Student: The target is a DUF2203 domain-containing protein from Actinomycetota.

Target sequence: MELFTLDEARAELARLLPVLDEIVRLRADAAELASGDTALGGLPEFKAAQARLDELMESVQQTGAELKGFAPLLVDFRSELDGVPVLLCWLEGDRSLDWYHRADLGFAGRRRL

Starting minibinder: MTREELVEALVEIFREMAENPDYRNPDDLLFILIFDERGKKLIRELIKSGIELRVIRALYALAVKLKKSGKFDKEKTREEVRKALS

Backbone model:
Amino acid sequence: MELFTLDEARAELARLLPVLDEIVRLRADAAELASGDTALGGLPEFKAAQARLDELMESVQQTGAELKGFAPLLVDFRSELDGVPVLLCWLEGDRSLDWYHRADLGFAGRRRL
Amino acid sequence: MTREELVEALVEIFREMAENPDYRNPDDLLFILIFDERGKKLIRELIKSGIELRVIRALYALAVKLKKSGKFDKEKTREEVRKALS
Repeated sequence: MELFTLDEARAELARLLPVLDEIVRLRADAAELASGDTALGGLPEFKAAQARLDELMESVQQTGAELKGFAPLLVDFRSELDGVPVLLCWLEGDRSLDWYHRADLGFAGRRRL
Repeated sequence: MTREELVEALVEIFREMAENPDYRNPDDLLFILIFDERGKKLIRELIKSGIELRVIRALYALAVKLKKSGKFDKEKTREEVRKALS
């Protein structure tokens, strides 16, 4: 299993931010289409949003980052701090990668870096 | 996959949405269906069977009801899923 250093994870997050922003926008479009609002269109528009979301989420996975939550969007990077396995976490709205939690604890155990 | 297998798989997704506190939003249904390998398979099955947006909308409406009430009733959910797929 490959681990990120903090510097590697921060660099990867910076490259991913436009992708994550597009995921958030398309999530809103897909939800609007799924709620019955016809202003955005119908089934072809839904299928296009779905295909693009799948494409974008696959690209996040290809970096080694883990998409752990969708609404809100939550991205983890597997890492190690002082020999302890951790997940470096980005939550939708965070401006940078400043949080982590121990791999054996959940998101609720989140601490500032 | 048989129709009843599809119904039960969808019911299980709603159960997971109800029981996992990290699934806080009806939009998590869309995430599961789009990103989870099990969900991708289910969507592929729905599309092959001639799925219309009506079915997606019915399932999403059920997710909204689930998150508003905070209650999961397996038998009612099964009935609603069958109705959505009919």

Tutor: All structures and binding changes here are computed predictions, and none has been checked by measurement.

Student: What does D28Y do in the binder's second helix?

Tutor: It is predicted to diminish binding. Asp28 only grazes target Phe70 and Ala71, and with tyrosine the binder cannot be placed reliably. A bulky ring may fit poorly beside this target loop, though such faint contacts don't settle the cause. The starting sequence remains the working design.

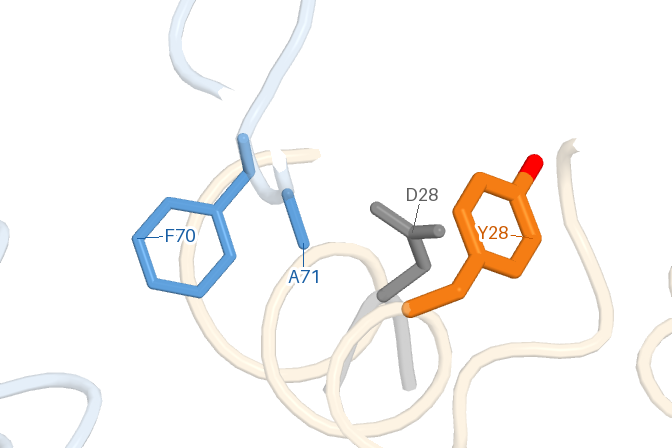
D28Y beside target Phe70 and Ala71, with the old side chain in gray, the new one in orange and target residues in blue. Dashes in these pictures mark polar contacts in a single prediction; the text goes by what most predictions agree on, which may be fewer bonds.

Student: What about R57W, in the fourth helix?

Tutor: This variant is predicted to bind more weakly. Binder Arg57 hydrogen-bonds to the backbone of target Leu33 and rests against target Ala34 and Gly36. Where tryptophan would sit is uncertain, but its rigid ring probably cannot reach that backbone as the long, flexible arginine does. Arg57 stays.

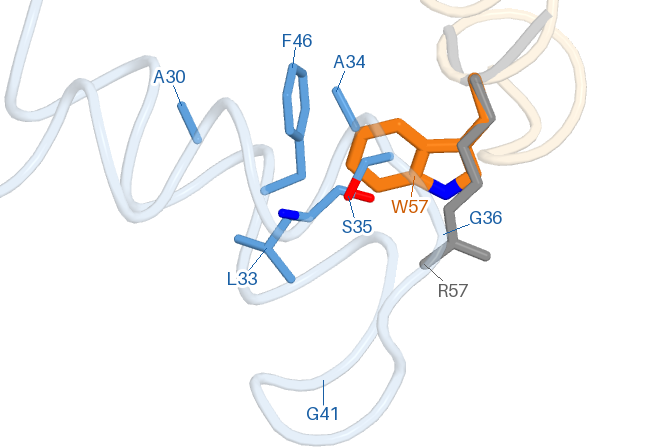
R57W, with the variant overlaid on the earlier pose, near target Leu33, Ala34 and Gly36.

Student: How does L30G fare in the second helix?

Tutor: It is expected to give a weaker binder. Leu30 lies against target Ala30, Ala31 and Phe46, a nonpolar patch that suits leucine. The variant has no dependable bound structure. Glycine has no side chain to cover the patch and also tends to loosen helices, so either effect could contribute. Leu30 is kept.

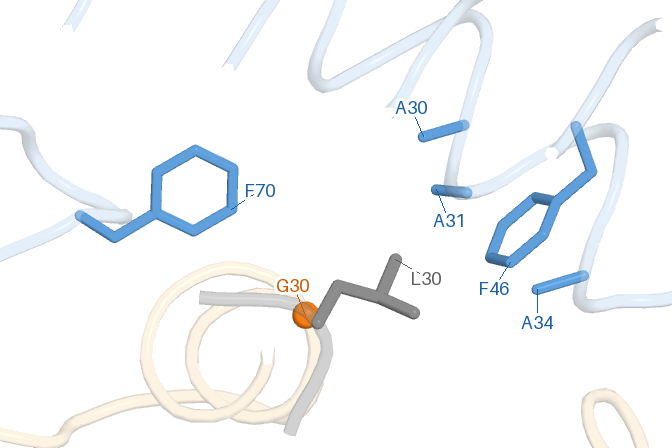
L30G facing target Ala30, Ala31 and Phe46.

Student: And N25M, in the loop before that helix?

Tutor: That mutation is predicted to diminish binding and is left out. Binder Asn25 touches target Ala71, while methionine's contacts are unresolved. Short, polar asparagine often helps to shape turns, which methionine may do less well, but the contact alone doesn't explain the result.

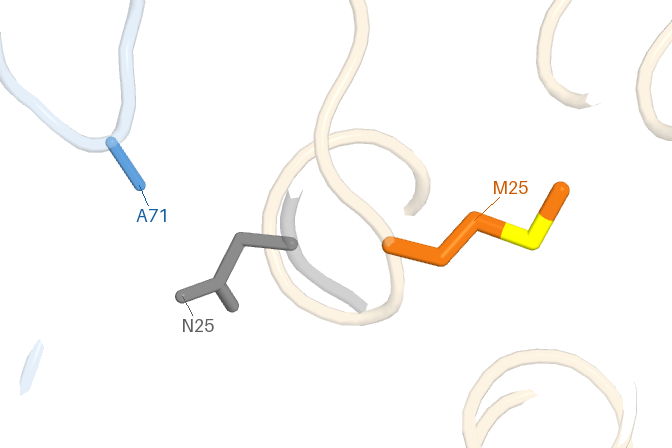
N25M next to target Ala71.

Student: What happens with F31I, in the second helix?

Tutor: The variant is predicted to bind more weakly, so Phe31 stays. Its ring meets the hydrophobic side chains of target Met57 and Phe70. Isoleucine is hydrophobic too, yet gives no trustworthy placement. It branches close to the backbone, which suggests that shape matters here as well as greasiness.

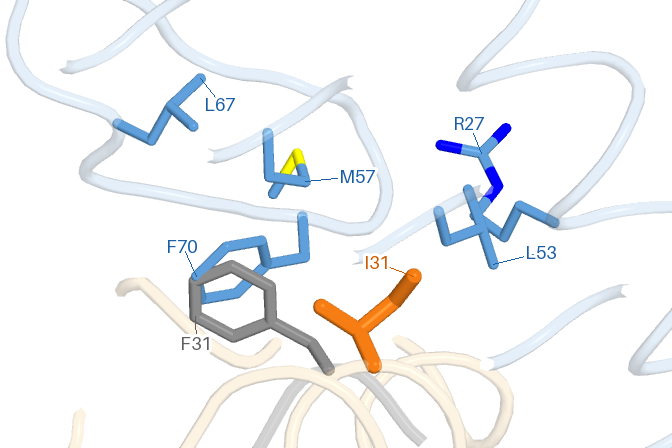
F31I among target Arg27, Met57 and Phe70.

Student: What is the effect of Y60I, in the fourth helix?

Tutor: It is predicted to diminish binding. Binder Tyr60 lies over target Ala34 and Ser35, at the end of a helix. The variant's bound arrangement is unclear, but a shorter, branched side chain may cover these small residues less well than a broad ring. The working design keeps tyrosine.

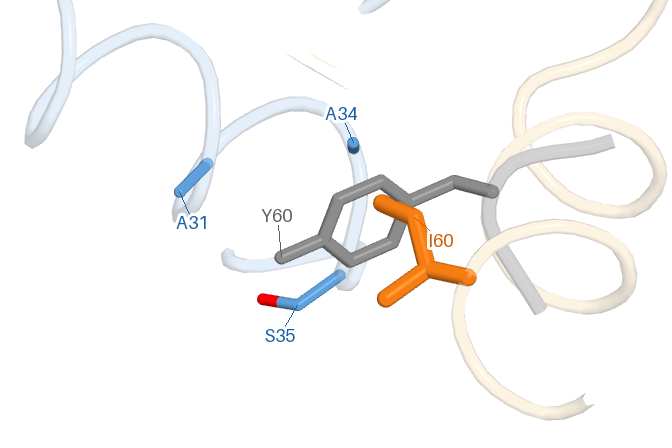
Y60I near target Ala31, Ala34 and Ser35.

Student: Back at binder position 31, how does F31E compare?

Tutor: This variant is expected to be a weaker binder and is set aside. It gives up the ring that contacts target Met57 and Phe70, and no reliable pose emerges. A likely difficulty is that glutamate's charge would have to shed water to enter a largely hydrophobic site.

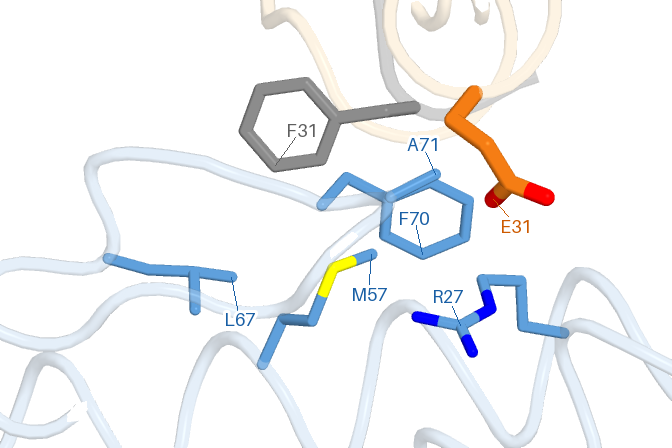
F31E, with the variant superimposed on the earlier pose, near target Arg27, Met57 and Phe70.

Student: And F35E, one helical turn farther along?

Tutor: It is predicted to diminish binding too. Binder Phe35 sits against target Met57 and Gln61. Glutamate's position can't be established, but it would probably be a poor partner for methionine, whose sulfur-containing side chain pairs well with aromatic rings. Phe35 remains.

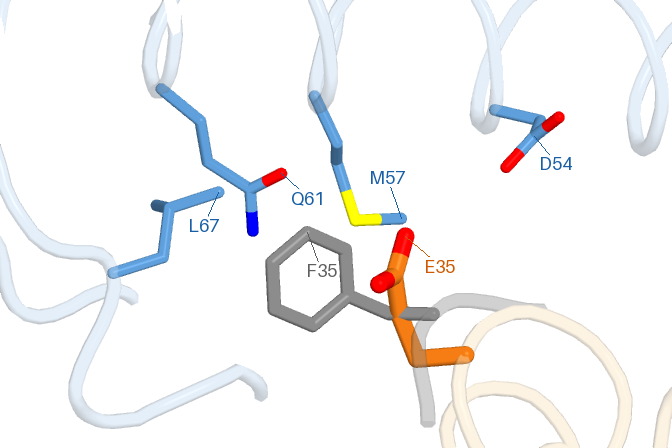
F35E beside target Asp54, Met57 and Gln61.

Student: What does I34V do, just next door?

Tutor: It is predicted to leave binding about the same. Binder Ile34 nestles against Gln50, Leu53 and Asp54 on a target helix. Valine is similarly branched and one carbon smaller, so it may do much the same job, although its placement is too uncertain to say. The working design retains Ile34.

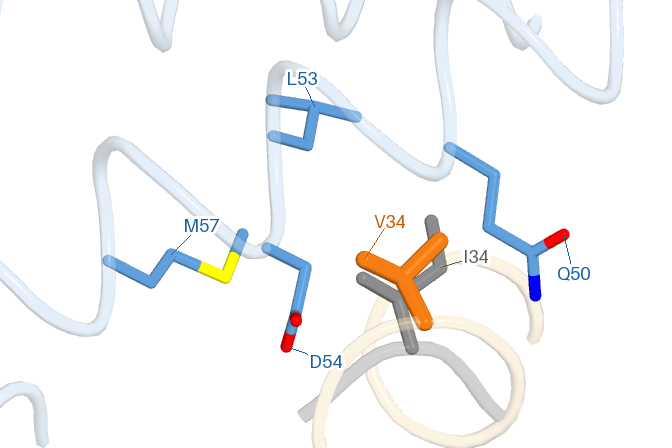
I34V facing target Gln50, Leu53, Asp54 and Met57.

Student: How about a positive charge at binder position 31, with F31K?

Tutor: That variant is predicted to bind more weakly and is not carried forward. It has no well-defined pose to show what replaces the ring's contacts with target Met57 and Phe70. Since both charges fare worse, the likely problem is putting any charge against this patch. Nearby target Arg27 might also repel lysine.

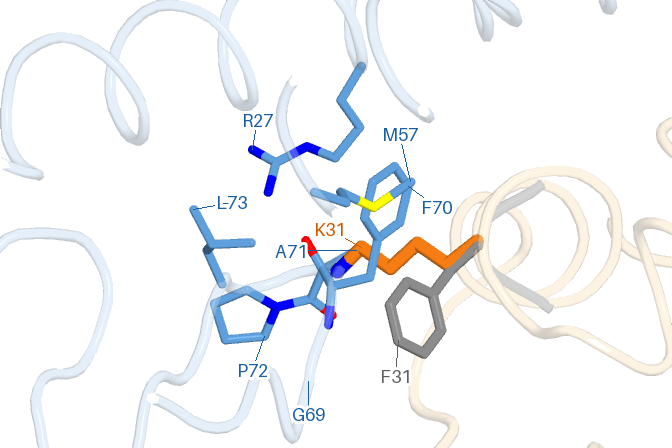
F31K, with the variant overlaid on the earlier pose, near target Arg27, Met57 and Phe70.

Student: What comes of I43F, in the third helix?

Tutor: It is predicted to boost binding. Binder Ile43 only just reaches target Gln50, whereas Phe43 settles against both Gln50 and Phe46 of the target. The larger ring appears to span a gap that isoleucine leaves, and gives the target's phenylalanine an aromatic partner. I43F enters the working design.

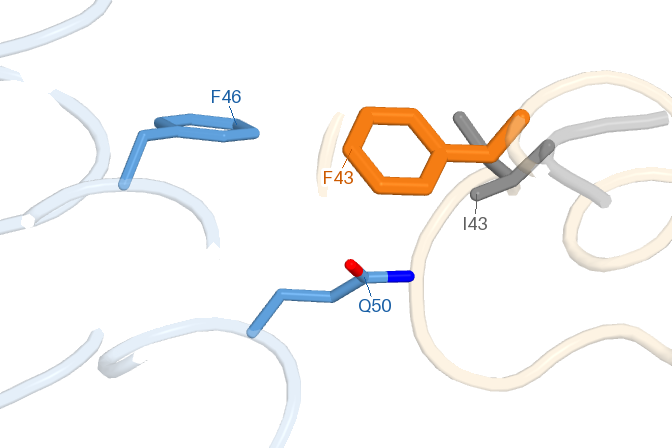
I43F beside target Phe46 and Gln50.

Student: On that background, what does L53Y do in the fourth helix?

Tutor: The variant is predicted to bind about as tightly. Binder Leu53 contacts target Gly42, Leu43 and Phe46. Tyrosine keeps these, touches target Leu33 and hydrogen-bonds to its backbone. However, binder Arg57 loses its own hydrogen bond to that backbone, so gain and loss may cancel. The binder keeps Leu53.

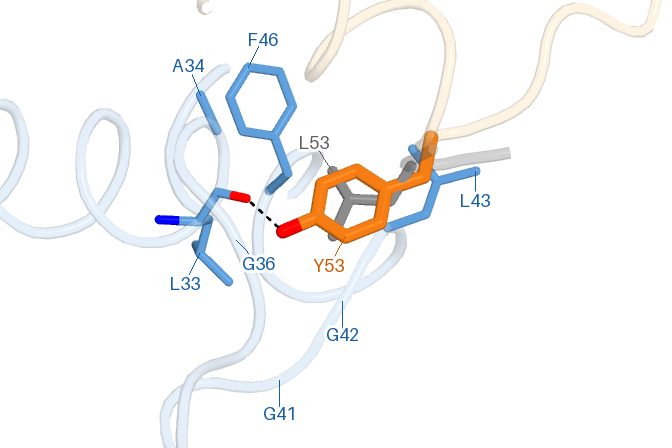
L53Y among target Leu33, Gly42, Leu43 and Phe46.

Student: What does F31L do to the working design?

Tutor: It is predicted to diminish binding, so Phe31 stays. The ring's contacts with target Met57 and Phe70 give way to an arrangement that can't be modelled with confidence. In this background the smaller leucine may cover the patch less well, but there are no new contacts to confirm that.

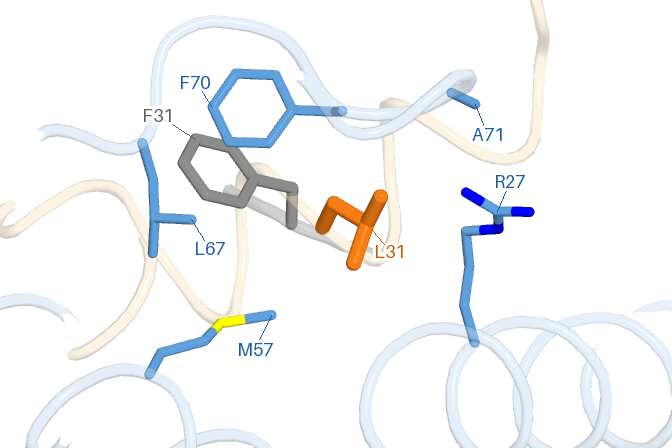
F31L near target Arg27, Met57 and Phe70.

Student: And I47E, in the third helix?

Tutor: This variant is predicted to bind far more tightly. Binder Ile47 leans on target Leu43 and Lys47 but offers nothing to the lysine's positive charge. Glutamate forms a salt bridge with it. Binder Glu52 also gains a salt bridge to that lysine and a contact with target Leu43. Matching the charge probably helps seat this whole region. I47E joins I43F in the working design.

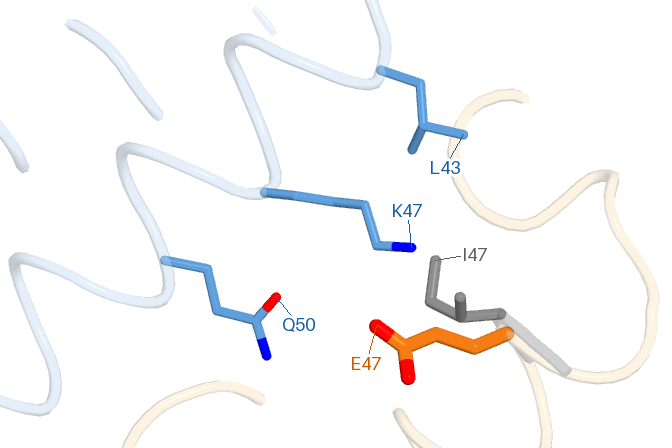
I47E facing target Leu43, Lys47 and Gln50.

Student: What if that position changes again, with E47Y?

Tutor: The result is expected to be a weaker binder. Tyrosine lies along target Lys47 and hydrogen-bonds to target Gln50, but the salt bridge is gone, and binder Glu52 loses its hold on target Leu43 and Lys47. Farther away, binder Leu30 leaves target Ala34, while binder Asp27 and Tyr60 pick up target Arg27 and Ala31, respectively. The additions apparently don't repay the lost charge pairing, so Glu47 stays.

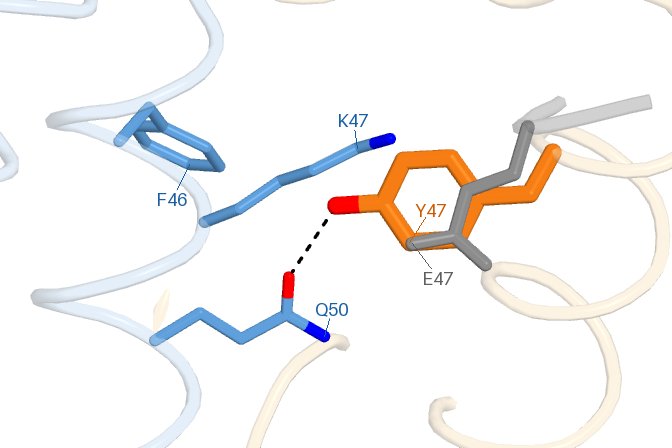
E47Y beside target Phe46, Lys47 and Gln50.

Student: How does E52L fare in the fourth helix?

Tutor: Binding is predicted to be essentially unchanged. Leucine preserves binder Glu52's contact with target Leu43 but gives up the salt bridge to target Lys47. That bridge seems dispensable, perhaps because binder Glu47 already supplies an opposing charge, or because leucine compensates through hydrophobic contact. The working design keeps Glu52.

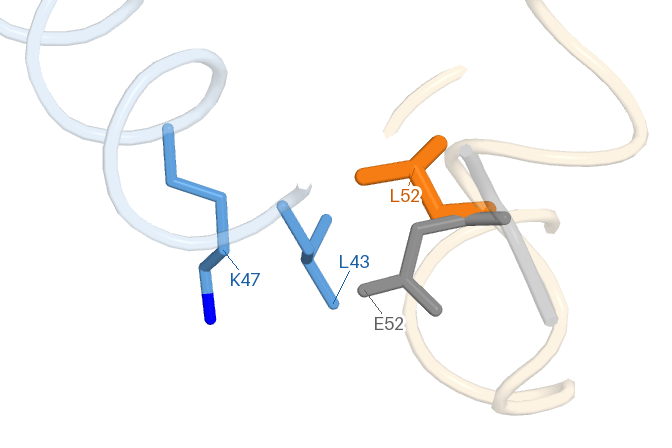
E52L next to target Leu43 and Lys47.

Student: What does F31L do in the current working design?

Tutor: Here it is predicted to boost binding, and it is carried forward. Leu31 keeps phenylalanine's contacts with target Met57 and Phe70 and adds target Arg27. The preceding binder loop engages as well, with Asp22 meeting target Leu74, and Tyr23 meeting target Gly69 and Phe70.

Only I47E distinguishes this from the earlier F31L variant. One reading is that, once the salt bridge steadies the binder, the smaller leucine lets the loop settle closer. The same mutation can have opposite predicted effects in different backgrounds.

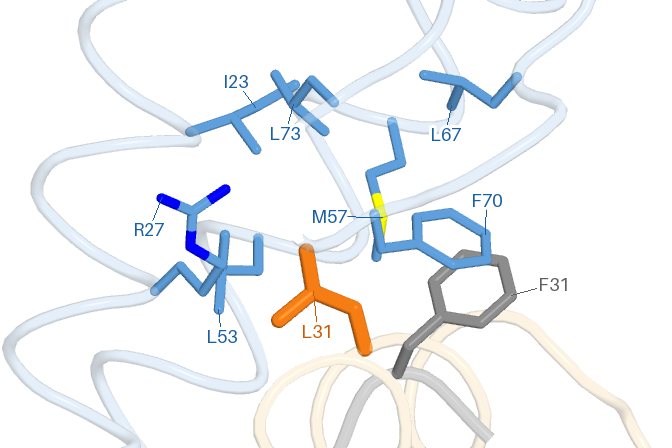
F31L among target Ile23, Arg27, Met57 and Phe70.

Student: What about L42I, in the third helix?

Tutor: It is expected to give a similarly strong binder. Neither leucine nor isoleucine at binder position 42 makes lasting contact with the target, so this conservative swap probably leaves the interface alone. Leu42 stays.

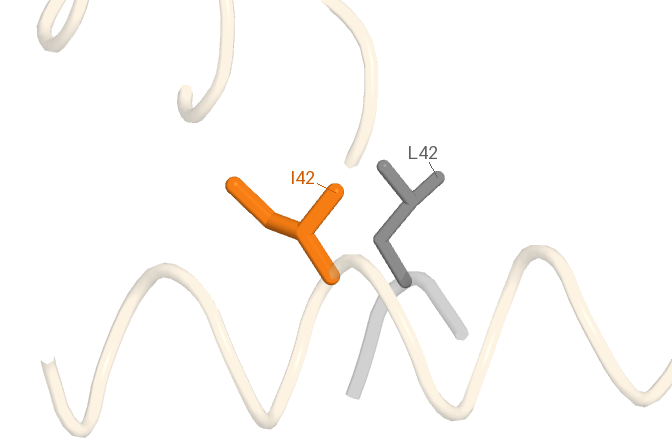
L42I, with no target residue near enough to be drawn.

Student: And Y23Q, in the loop before the second helix?

Tutor: That variant is predicted to bind far more weakly. Binder Tyr23 rests on target Gly69 and Phe70, while glutamine finds no lasting partner on the target. The losses spread: binder Asp22 leaves target Leu74, binder Arg24 leaves target Pro72, and binder Asp28 loses its hydrogen bond to the backbone of target Ala71. The ring seems to anchor the surrounding loop, and Tyr23 is kept.

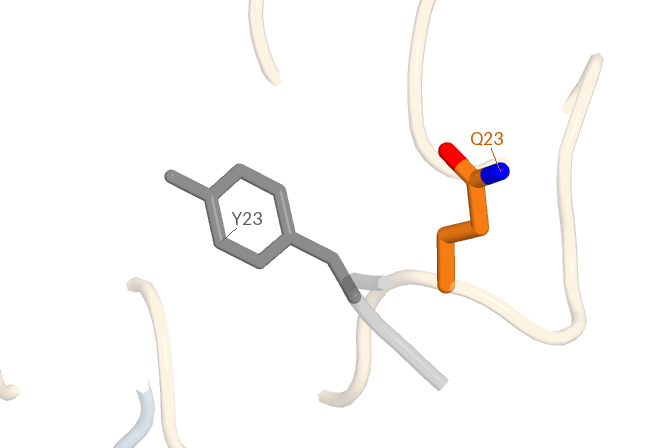
Y23Q, with the old binder overlaid on the new pose and no target residue near enough to be drawn.

Student: Which design ranks best overall?

Tutor: The one carrying F31L, I43F and I47E. It is predicted to bind far more tightly than the starting design, and its interface is modelled with confidence.

Final sequence: MTREELVEALVEIFREMAENPDYRNPDDLLLILIFDERGKKLFRELEKSGIELRVIRALYALAVKLKKSGKFDKEKTREEVRKALS

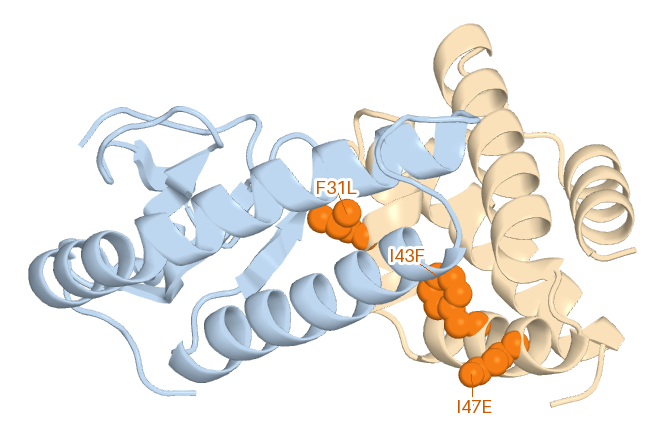
The whole final complex, with the target in pale blue, the binder in pale orange and the side chains changed by F31L, I43F and I47E as orange spheres.

Student: So what does this target want from a binder?

Tutor: The predictions most strongly favor an acidic side chain at binder position 47, paired with target Lys47, and a tyrosine ring at binder position 23, against target Gly69 and Phe70. They also favor phenylalanine at binder position 43 to reach target Phe46 and Gln50.

The patch around target Met57 and Phe70 suits hydrophobic residues: phenylalanine at binder position 35 and leucine at 31, though leucine outranks phenylalanine there only with Glu47 present. Binder Leu30 covers the target's alanine-rich helix, binder Tyr60 lies over its end, and binder Arg57 and Asp28 hydrogen-bond to the target backbone. These and binder Asn25 are each favored over the one replacement tried.

Within the binder, the predictions argue against either charge or isoleucine at 31, glutamate at 35, shrinking the side chains at 23, 30 or 60, and putting bulky rings in place of the charged residues at 28, 47 or 57. Binder positions 34, 42, 52 and 53 tolerate the substitutions tried, with no clear predicted gain.